Student: The target is a tRNA-specific adenosine deaminase from Methanomicrobia, possibly just one domain of it: MDRFMKSAIEEATKGLSEGGIPIGSVLVKESRIIGKGHNQRIQKSDPMAHAEIDCLRNAGRIGSYKDTVLYSTLMPCYLCAGAVVQFGIKKVVVGESRTFEGALQ

The starting binder is a nanobody: QVQLVESGGGLVQAGGSLRLSCAASGSIGYTLARGWYRQAPGKQRELVATIQRSGTLVYADSVKGRFTISRDNAKNTVYLQMNSLKPEDTAVYYCRHISVPRGDIYDYWGQGTQVTVSS

Structure prediction before any mutation:
């Protein structure tokens, strides 16, 4: 298993142990994890608290997202796909091996 | 519209074993995770064991080595094998099922089954 996807699964596991939903994400730049997050919809009573959004928020202001890869344990919803496109993230890895490049469909 | 039916609870002496079952029916869809939680009187509900779609297993530290979670996807059933039971394992055990049938996430809980471990 890809080590970054393993880290995303670890985030999903943290969410599940908190009573939440097991969806996790990590943001990678230059082979380093620069942000992590997991679904917090239950924990925060917030329908917008998706794993990808939490991950990007935790990464913060990094200048450009263009050379990053987003790993997510589940296919991003329309909200999260919009964030990916808006920030210029060109590669998203979904589940253990699925990779999307360019604009998401 | 997933329904969960728990079974297998009861009274057992310390050191004994029980096997809990949780059968899911209805429009199950894409399963993210299944698991067991427990709540003892006066305490908050706590995670016991979970199995994620990826096959990732998580156990509470207090049950590691004694409890085993497993699943039978053909029967839509998750099991909890509880060995070397201790009085502190006494609690109501709840089954949880998390799925994504049509792009939204549904979080289902069973009604609970009592497990009582006597000295």
């Amino acid at each position: 298993m890809d080590r970054f996807m393993k880290s995303a699964i670890e985030e999903a596991t943290k969410g599940l142990s908190e009573g939440g939903i097991p969806i996790g994400s990590v943001l990678v730049k230059e082979s380093r994890i620069i942000g992590k997050g997991h679904n917090q919809r239950i924990q925060k009573s917030d329908p917008m608290a998706h794993a990808e959004i939490d991950c990007l928020r935790n990464a913060g202001r990094i200048g450009s997202y263009k050379d990053t890869v987003l790993y997510s344990t589940l296919m991003p919803c329309y909200l999260c796909a919009g964030a990916v496109v808006q920030f210029g993230i060109k590669k998203v890895v979904v589940g253990e091996s699925r990779t999307f490049e360019g604009a998401l469909q | 519209q997933v329904q969960l039916v728990e079974s297998g609870g009861g009274l057992v002496q310390a050191g004994g074993s029980l096997r809990l079952s949780c059968a899911a029916s209805g429009s199950i869809g894409y399963t993210l995770a299944r698991g067991w939680y427990r709540q003892a009187p006066g305490k908050q509900r706590e995670l016991v064991a979970t199995i994620q779609r990826s096959g990732t297993l998580v156990y509470a530290d207090s049950v590691k080595g004694r409890f085993t979670i497993s699943r039978d996807n053909a029967k839509n059933t998750v099991y909890l094998q509880m060995n070397s039971l201790k009085p502190e394992d006494t609690a109501v055990y709840y089954c949880r099922h998390i799925s994504v049938p049509r792009g939204d996430i549904y979080d289902y809980w069973g009604q609970g089954t009592q497990v009582t471990v006597s000295s």

How does it sit on the target?

Tutor: All structures and outcomes here are computed, and none has been checked by experiment. Numbering is sequential along each chain, and residues are the binder's unless marked as the target's.

In CDR1, Y30 and L32 lie against target L74, with L32 also touching target I23. In CDR2, Q52 hydrogen-bonds to target T13 and touches target L16 and P22, while T50 meets target L16 and V58 meets target T13. Framework Y37 hydrogen-bonds to the backbone of target L16, and L47 rests on target S17. In CDR3, R96 hydrogen-bonds to the backbone of target G19 and G20, I98 covers target I21 and P22, I105 touches target I21, and D104 forms a salt bridge with target R41.

Student: What does Q52L/T56I do?

Tutor: Predicted affinity rises, and this mutant becomes the template for further substitutions. L52 gives up the hydrogen bond to target T13 and the contact with target L16, but stays on target P22. I56 packs against target I9, which threonine only grazed. Elsewhere, L32 gains target P22, V58 target L16, and V100 target L74. Better nonpolar packing may outweigh the lost bond, though neither substitution can take the credit alone.

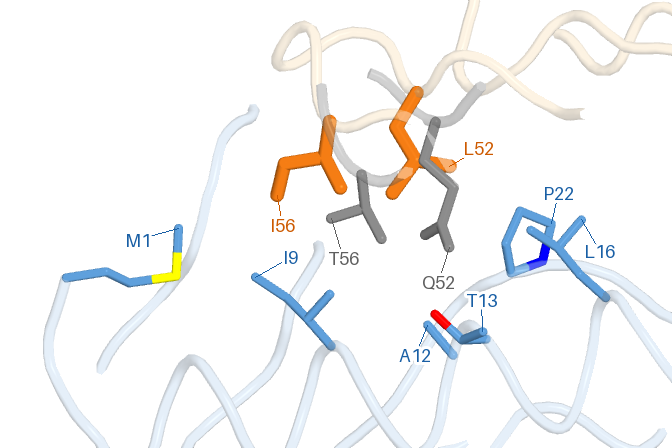
Q52L/T56I near target I9, T13, L16 and P22, with old side chains gray, new ones orange and target residues blue. Here and below, any dashes link polar atoms that lie close in one sampled model; the discussion ignores those that don't recur across predictions.

Student: And I98F, in CDR3?

Tutor: Predicted binding is essentially unchanged, so the template stays. The ring keeps isoleucine's contacts with target I21 and P22 and adds target L16 and G20, but R96 loses its hydrogen bond to target G20. Gain and loss may cancel.

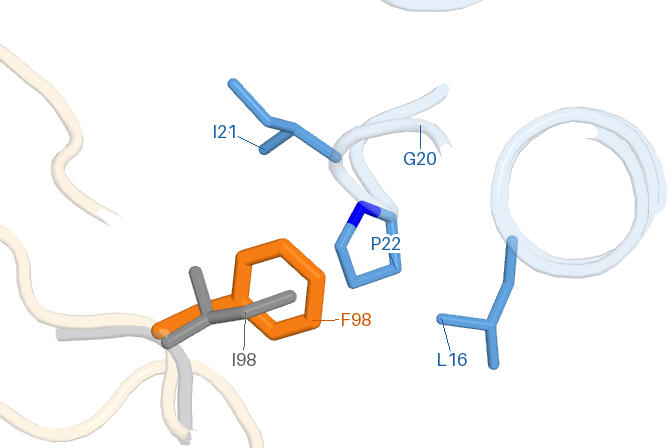
I98F beside target L16, G20, I21 and P22.

Student: How does S54L/V100Y fare?

Tutor: It is predicted to be tolerated, without a gain, and is not kept. In CDR2, L54 reaches target E96 and S97, where serine had no stable contact. In CDR3, Y100 rests on target L74 just as valine did, so its extra bulk finds no new partner.

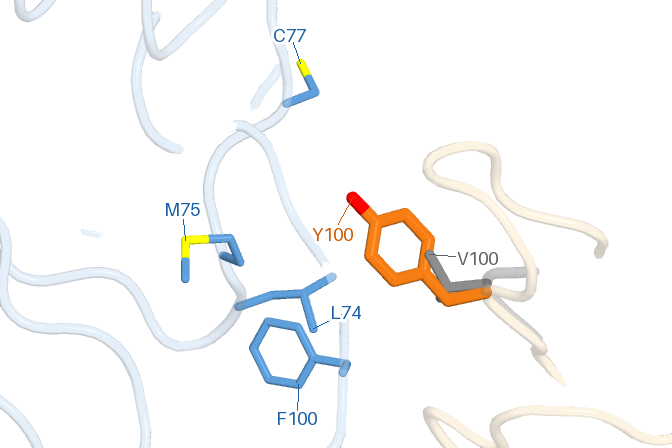
V100Y with target L74, M75, C77 and F100.

Student: What about V58Y/V100A?

Tutor: This mutant is predicted to bind worse and is dropped. In the template, V58 touches target L16 and V100 touches target L74. The mutant cannot be placed reliably on the target, so contacts cannot tell us whether the larger residue, the smaller one or both are responsible.

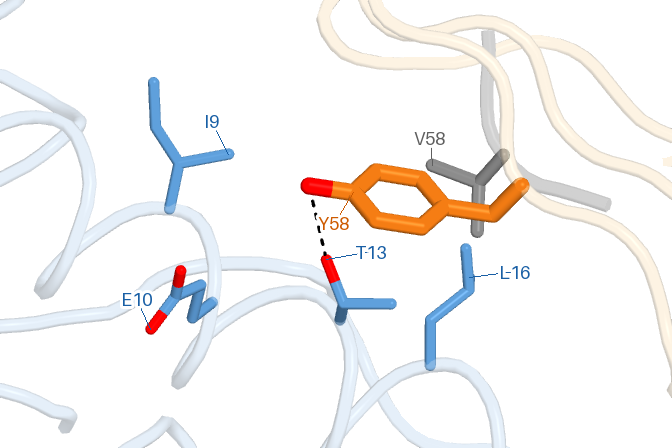
V58Y near target I9, E10, T13 and L16.

Student: What happens with T50G, in CDR2?

Tutor: The predicted effect is positive, and this is the new template. Threonine lay against target L16, which glycine hardly reaches. V58 also loses target L16, while Y37 gains target G19. Removing the side chain may let the framework settle against the target's loop, but the contacts do not clearly explain the gain.

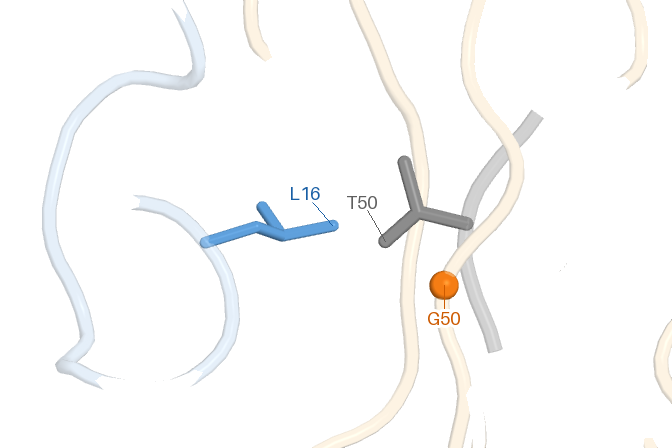
T50G next to target L16.

Student: With G50 in place, what does I98F do?

Tutor: Predicted affinity holds level, and the substitution is left out. Here isoleucine touches only target P22, whereas phenylalanine also reaches target L16, G20 and I21. V58 regains target L16, D104 pairs with target R41, and I105 meets target I23. Yet R96 again loses its bond to target G20, so a longer list of contacts need not mean a better design.

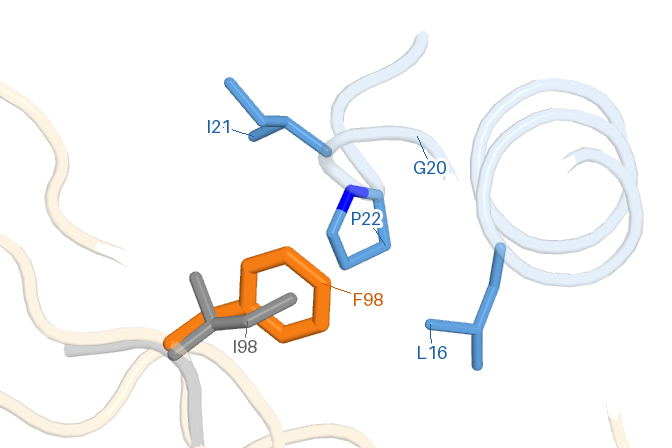
I98F among target L16, G20, I21 and P22.

Student: And R96H, at the base of CDR3?

Tutor: Predicted affinity falls sharply, so arginine stays. It hydrogen-bonds to the backbone of target G19 and G20, which histidine only brushes. Arginine's long side chain suits exposed backbone carbonyls, and histidine is probably too short. L32 moves from target P22 to target L74, A33 gains target P22, and D104 pairs with target R41, none of which compensates.

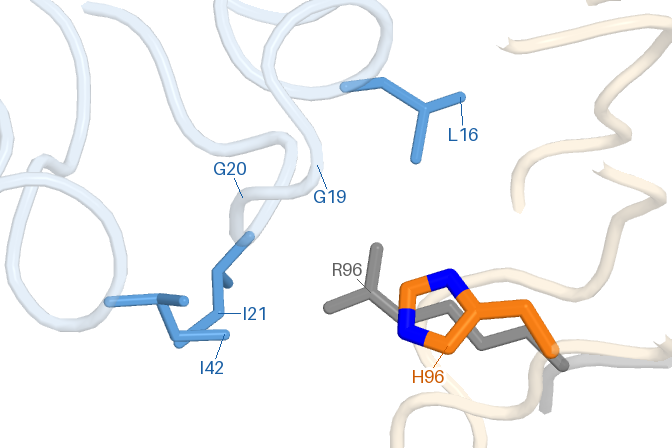
R96H with target L16, G19, G20, I21 and I42.

Student: What comes of S54D/G103L?

Tutor: The predicted effect is neutral, and the template stands. Position 54 trades a glancing contact with target E96 for one with target I9. In CDR3, position 103 goes from grazing target G102 to grazing target Y78. Both seem too peripheral to matter much.

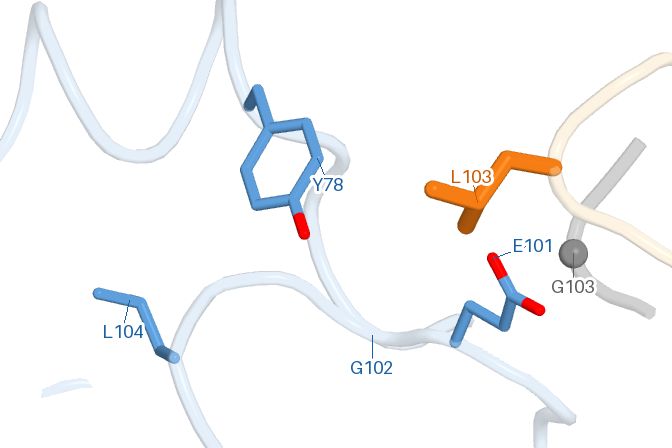
G103L near target Y78, E101, G102 and L104.

Student: How about Y30F, in CDR1?

Tutor: It is predicted to bind about as well and is not adopted. In the template, Y30 hydrogen-bonds to both the backbone and side chain of target E96 and lies against target T99 and F100. Lacking the hydroxyl, phenylalanine rests on target L74 instead. Those bonds may be worth little in competition with water, or the new packing may replace them.

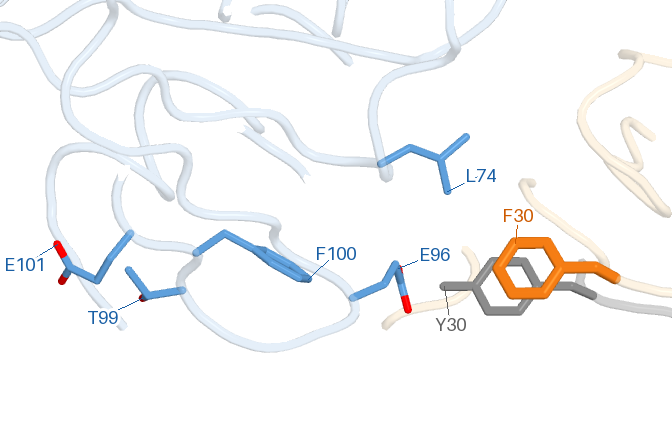
Y30F with target L74, E96, T99 and F100.

Student: What does I105Q do in CDR3?

Tutor: Predicted binding is about the same, so I105 remains. Glutamine loses isoleucine's contact with target I21 and finds no lasting partner. P101 picks up target I21 and I23, perhaps filling in. L32 also swaps target P22 for target L74, and Y37 loses target G19.

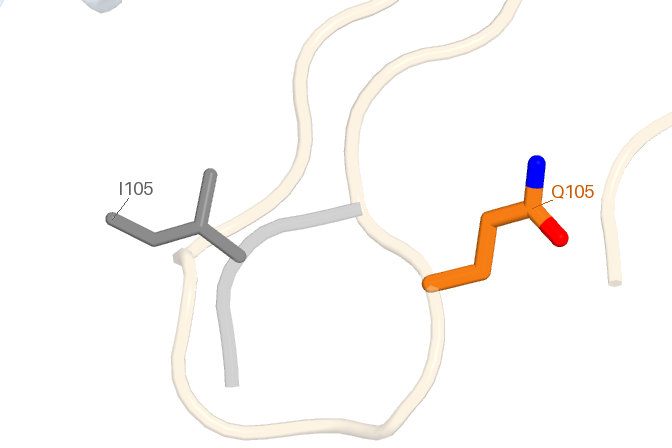
I105Q, with the old binder laid onto the new pose and no target residue near enough to draw.

Student: And I56T/G103D?

Tutor: The pair is predicted to be tolerated but brings no benefit, leaving the template as it is. Threonine touches target I9 as isoleucine did, and D103 has no stable contact where glycine skimmed target G102. This hints that isoleucine at 56 is dispensable, although the reversal is not tested alone.

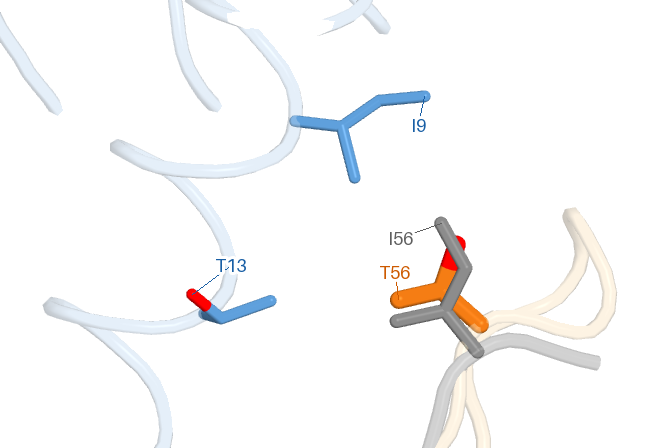
I56T beside target I9 and T13.

Student: What about I98F/V100N?

Tutor: Predicted binding is improved, and both substitutions enter the template. F98 again spreads from target P22 onto target L16, G20 and I21, while N100 lies on target F100 in place of valine's contact with target L74. P101 gains target I23 and a backbone hydrogen bond to target R41, and V58 regains target L16. R96 loses its bond to target G20, and I105 leaves target I21.

I98F alone is neutral on this same template, so V100N makes the difference, perhaps by letting CDR3 settle differently. Whether it would help without F98 is unknown.

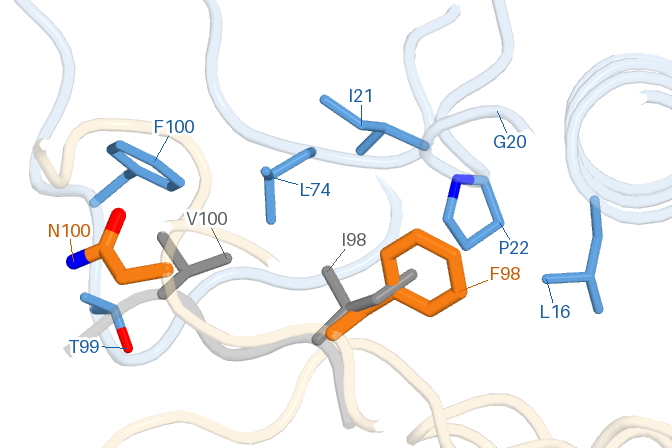
I98F/V100N with target L16, I21, P22, L74 and F100.

Student: How does R96H fare on this template?

Tutor: It is predicted to be severely damaging and is discarded. Arginine now bonds only to the backbone of target G19, and histidine makes no lasting contact at all. F98 gains target I42, while P101 loses target L74. Even beside the larger F98, arginine appears to be an essential anchor.

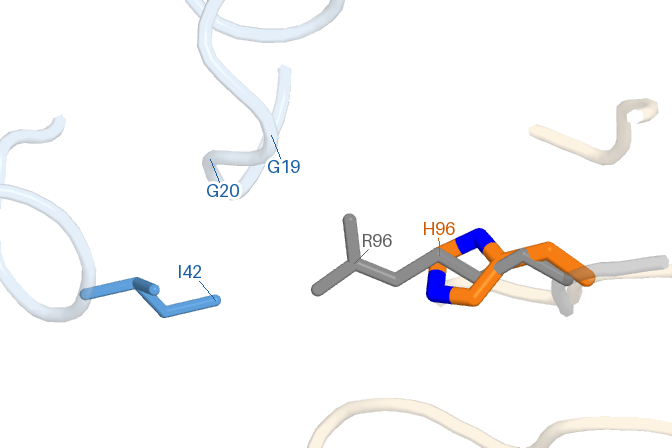
R96H near target G19, G20 and I42.

Student: What happens with L32H, in CDR1?

Tutor: It is predicted to be advantageous and joins the template. Histidine keeps leucine's packing against target P22 and I23 and adds a hydrogen bond to the backbone of target P22. A33 gains target P22 and D107 gains target I42, while P101 loses target L74. The likely benefit is a ring that covers nonpolar surface while also satisfying a polar backbone group.

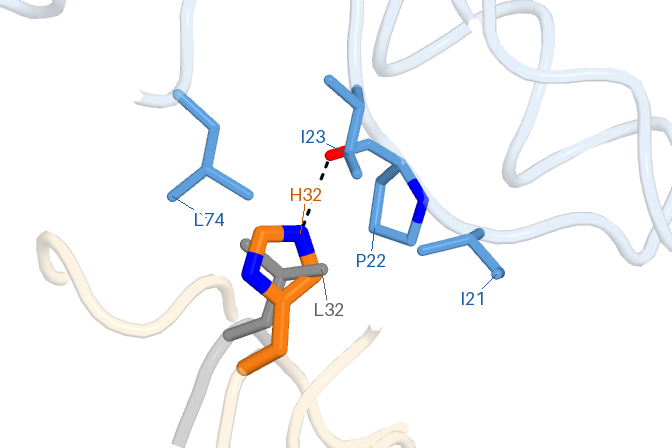
L32H with target I21, P22, I23 and L74.

Student: And L52F, in CDR2?

Tutor: Predicted binding is reduced, so leucine stays. Phenylalanine keeps target P22 and adds target A12, and P101 regains target L74, but A33 comes off target P22. The larger ring may disturb the fit around that proline.

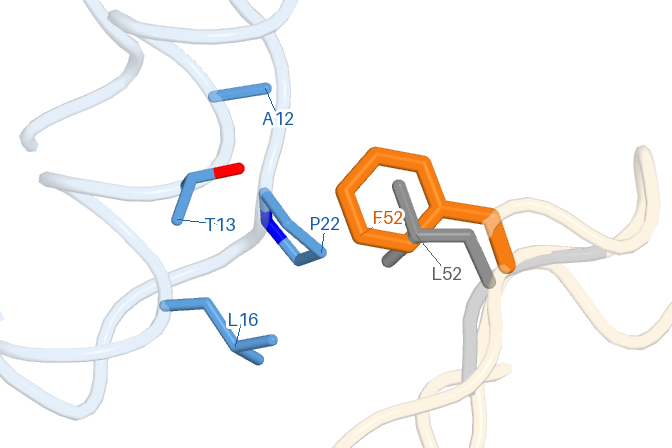
L52F near target A12, T13, L16 and P22.

Student: What does P101A/Y106V do in CDR3?

Tutor: The predicted effect is strongly negative, and neither substitution is kept. In the template, P101 touches target I23 and bonds through its backbone to target R41, while Y106 covers target I21, R41 and I42. Neither smaller replacement holds a contact. The binder shifts, and R102 loses its hydrogen bonds to the backbone of target M75 and P76. New contacts of R53 with target E96 and I105 with target I21 do not make up for this. The two substitutions' shares cannot be separated.

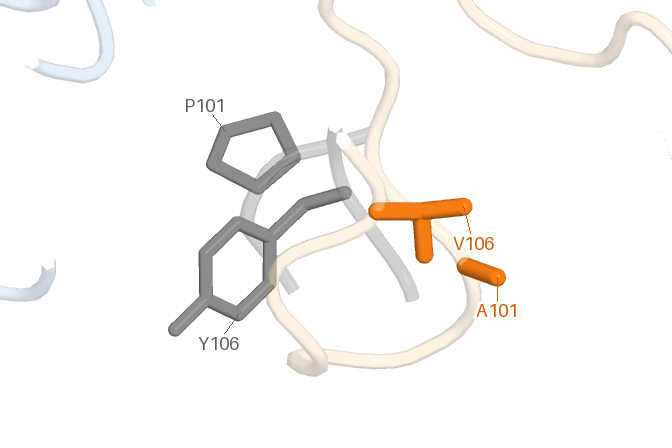
P101A/Y106V, with the old binder overlaid on the new pose and no target residue close enough to show.

Student: And P101F by itself?

Tutor: This mutant is predicted to bind far worse, so proline remains. The contacts with target I23 and R41 vanish, the binder shifts, and R102 again loses target M75 and P76. A33 leaves target P22, while I105 gains target I21 and L74. Similar disruption accompanies both a small and a large replacement, suggesting that proline's rigid ring holds CDR3 in shape.

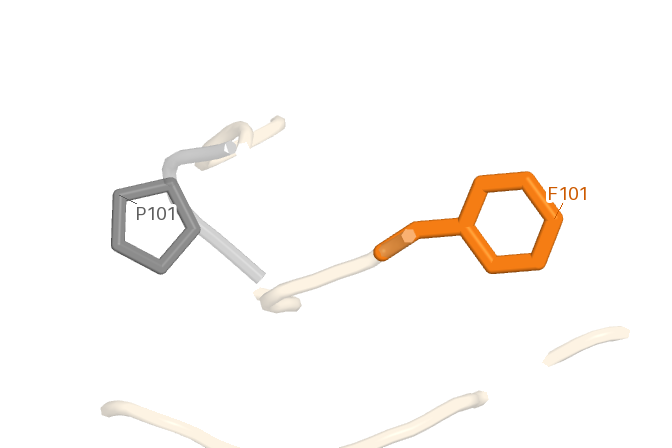
P101F, with the old binder superimposed on the new pose and no target residue within drawing range.

Student: Which design is best overall?

Tutor: The one carrying L32H/T50G/Q52L/T56I/I98F/V100N. It is predicted to bind far better than the start, and its interface is modelled with confidence.

Its sequence is: QVQLVESGGGLVQAGGSLRLSCAASGSIGYTHARGWYRQAPGKQRELVAGILRSGILVYADSVKGRFTISRDNAKNTVYLQMNSLKPEDTAVYYCRHFSNPRGDIYDYWGQGTQVTVSS

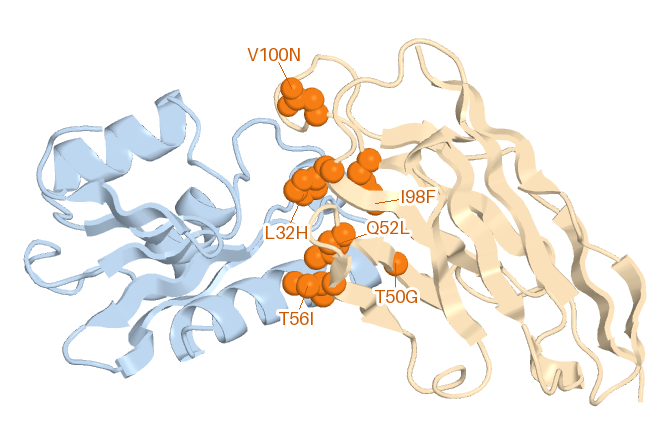
The whole final complex, with the target pale blue, the binder pale orange and side chains that differ from the start as orange spheres.

Student: So what does this target want from a binder?

Tutor: The predictions favor hydrogen bonds to the target's loop backbones, surrounded by nonpolar packing. The clearest preferences are arginine at 96, reaching target G19, and proline at 101, which meets target I23 and R41 and seems to position R102 against target M75 and P76.

Around target P22, they favor histidine at 32 for both packing and a hydrogen bond, and leucine over phenylalanine at 52. Phenylalanine at 98 spans target L16 and G20 to P22, though a gain appears only together with asparagine at 100. Glycine is preferred to threonine at 50. Y37, L47 and V58 line the helix around target L16, and Y106 covers target I21, R41 and I42, but none of these is tested alone.

Positions 30, 54, 56, 103 and 105 look permissive for the residues tried. The predictions argue against replacing R96 or P101, putting a bulky ring at 52, or combining V58Y with V100A. They also warn against judging by added contacts alone, since a larger side chain can gain packing while costing a neighbor its hold.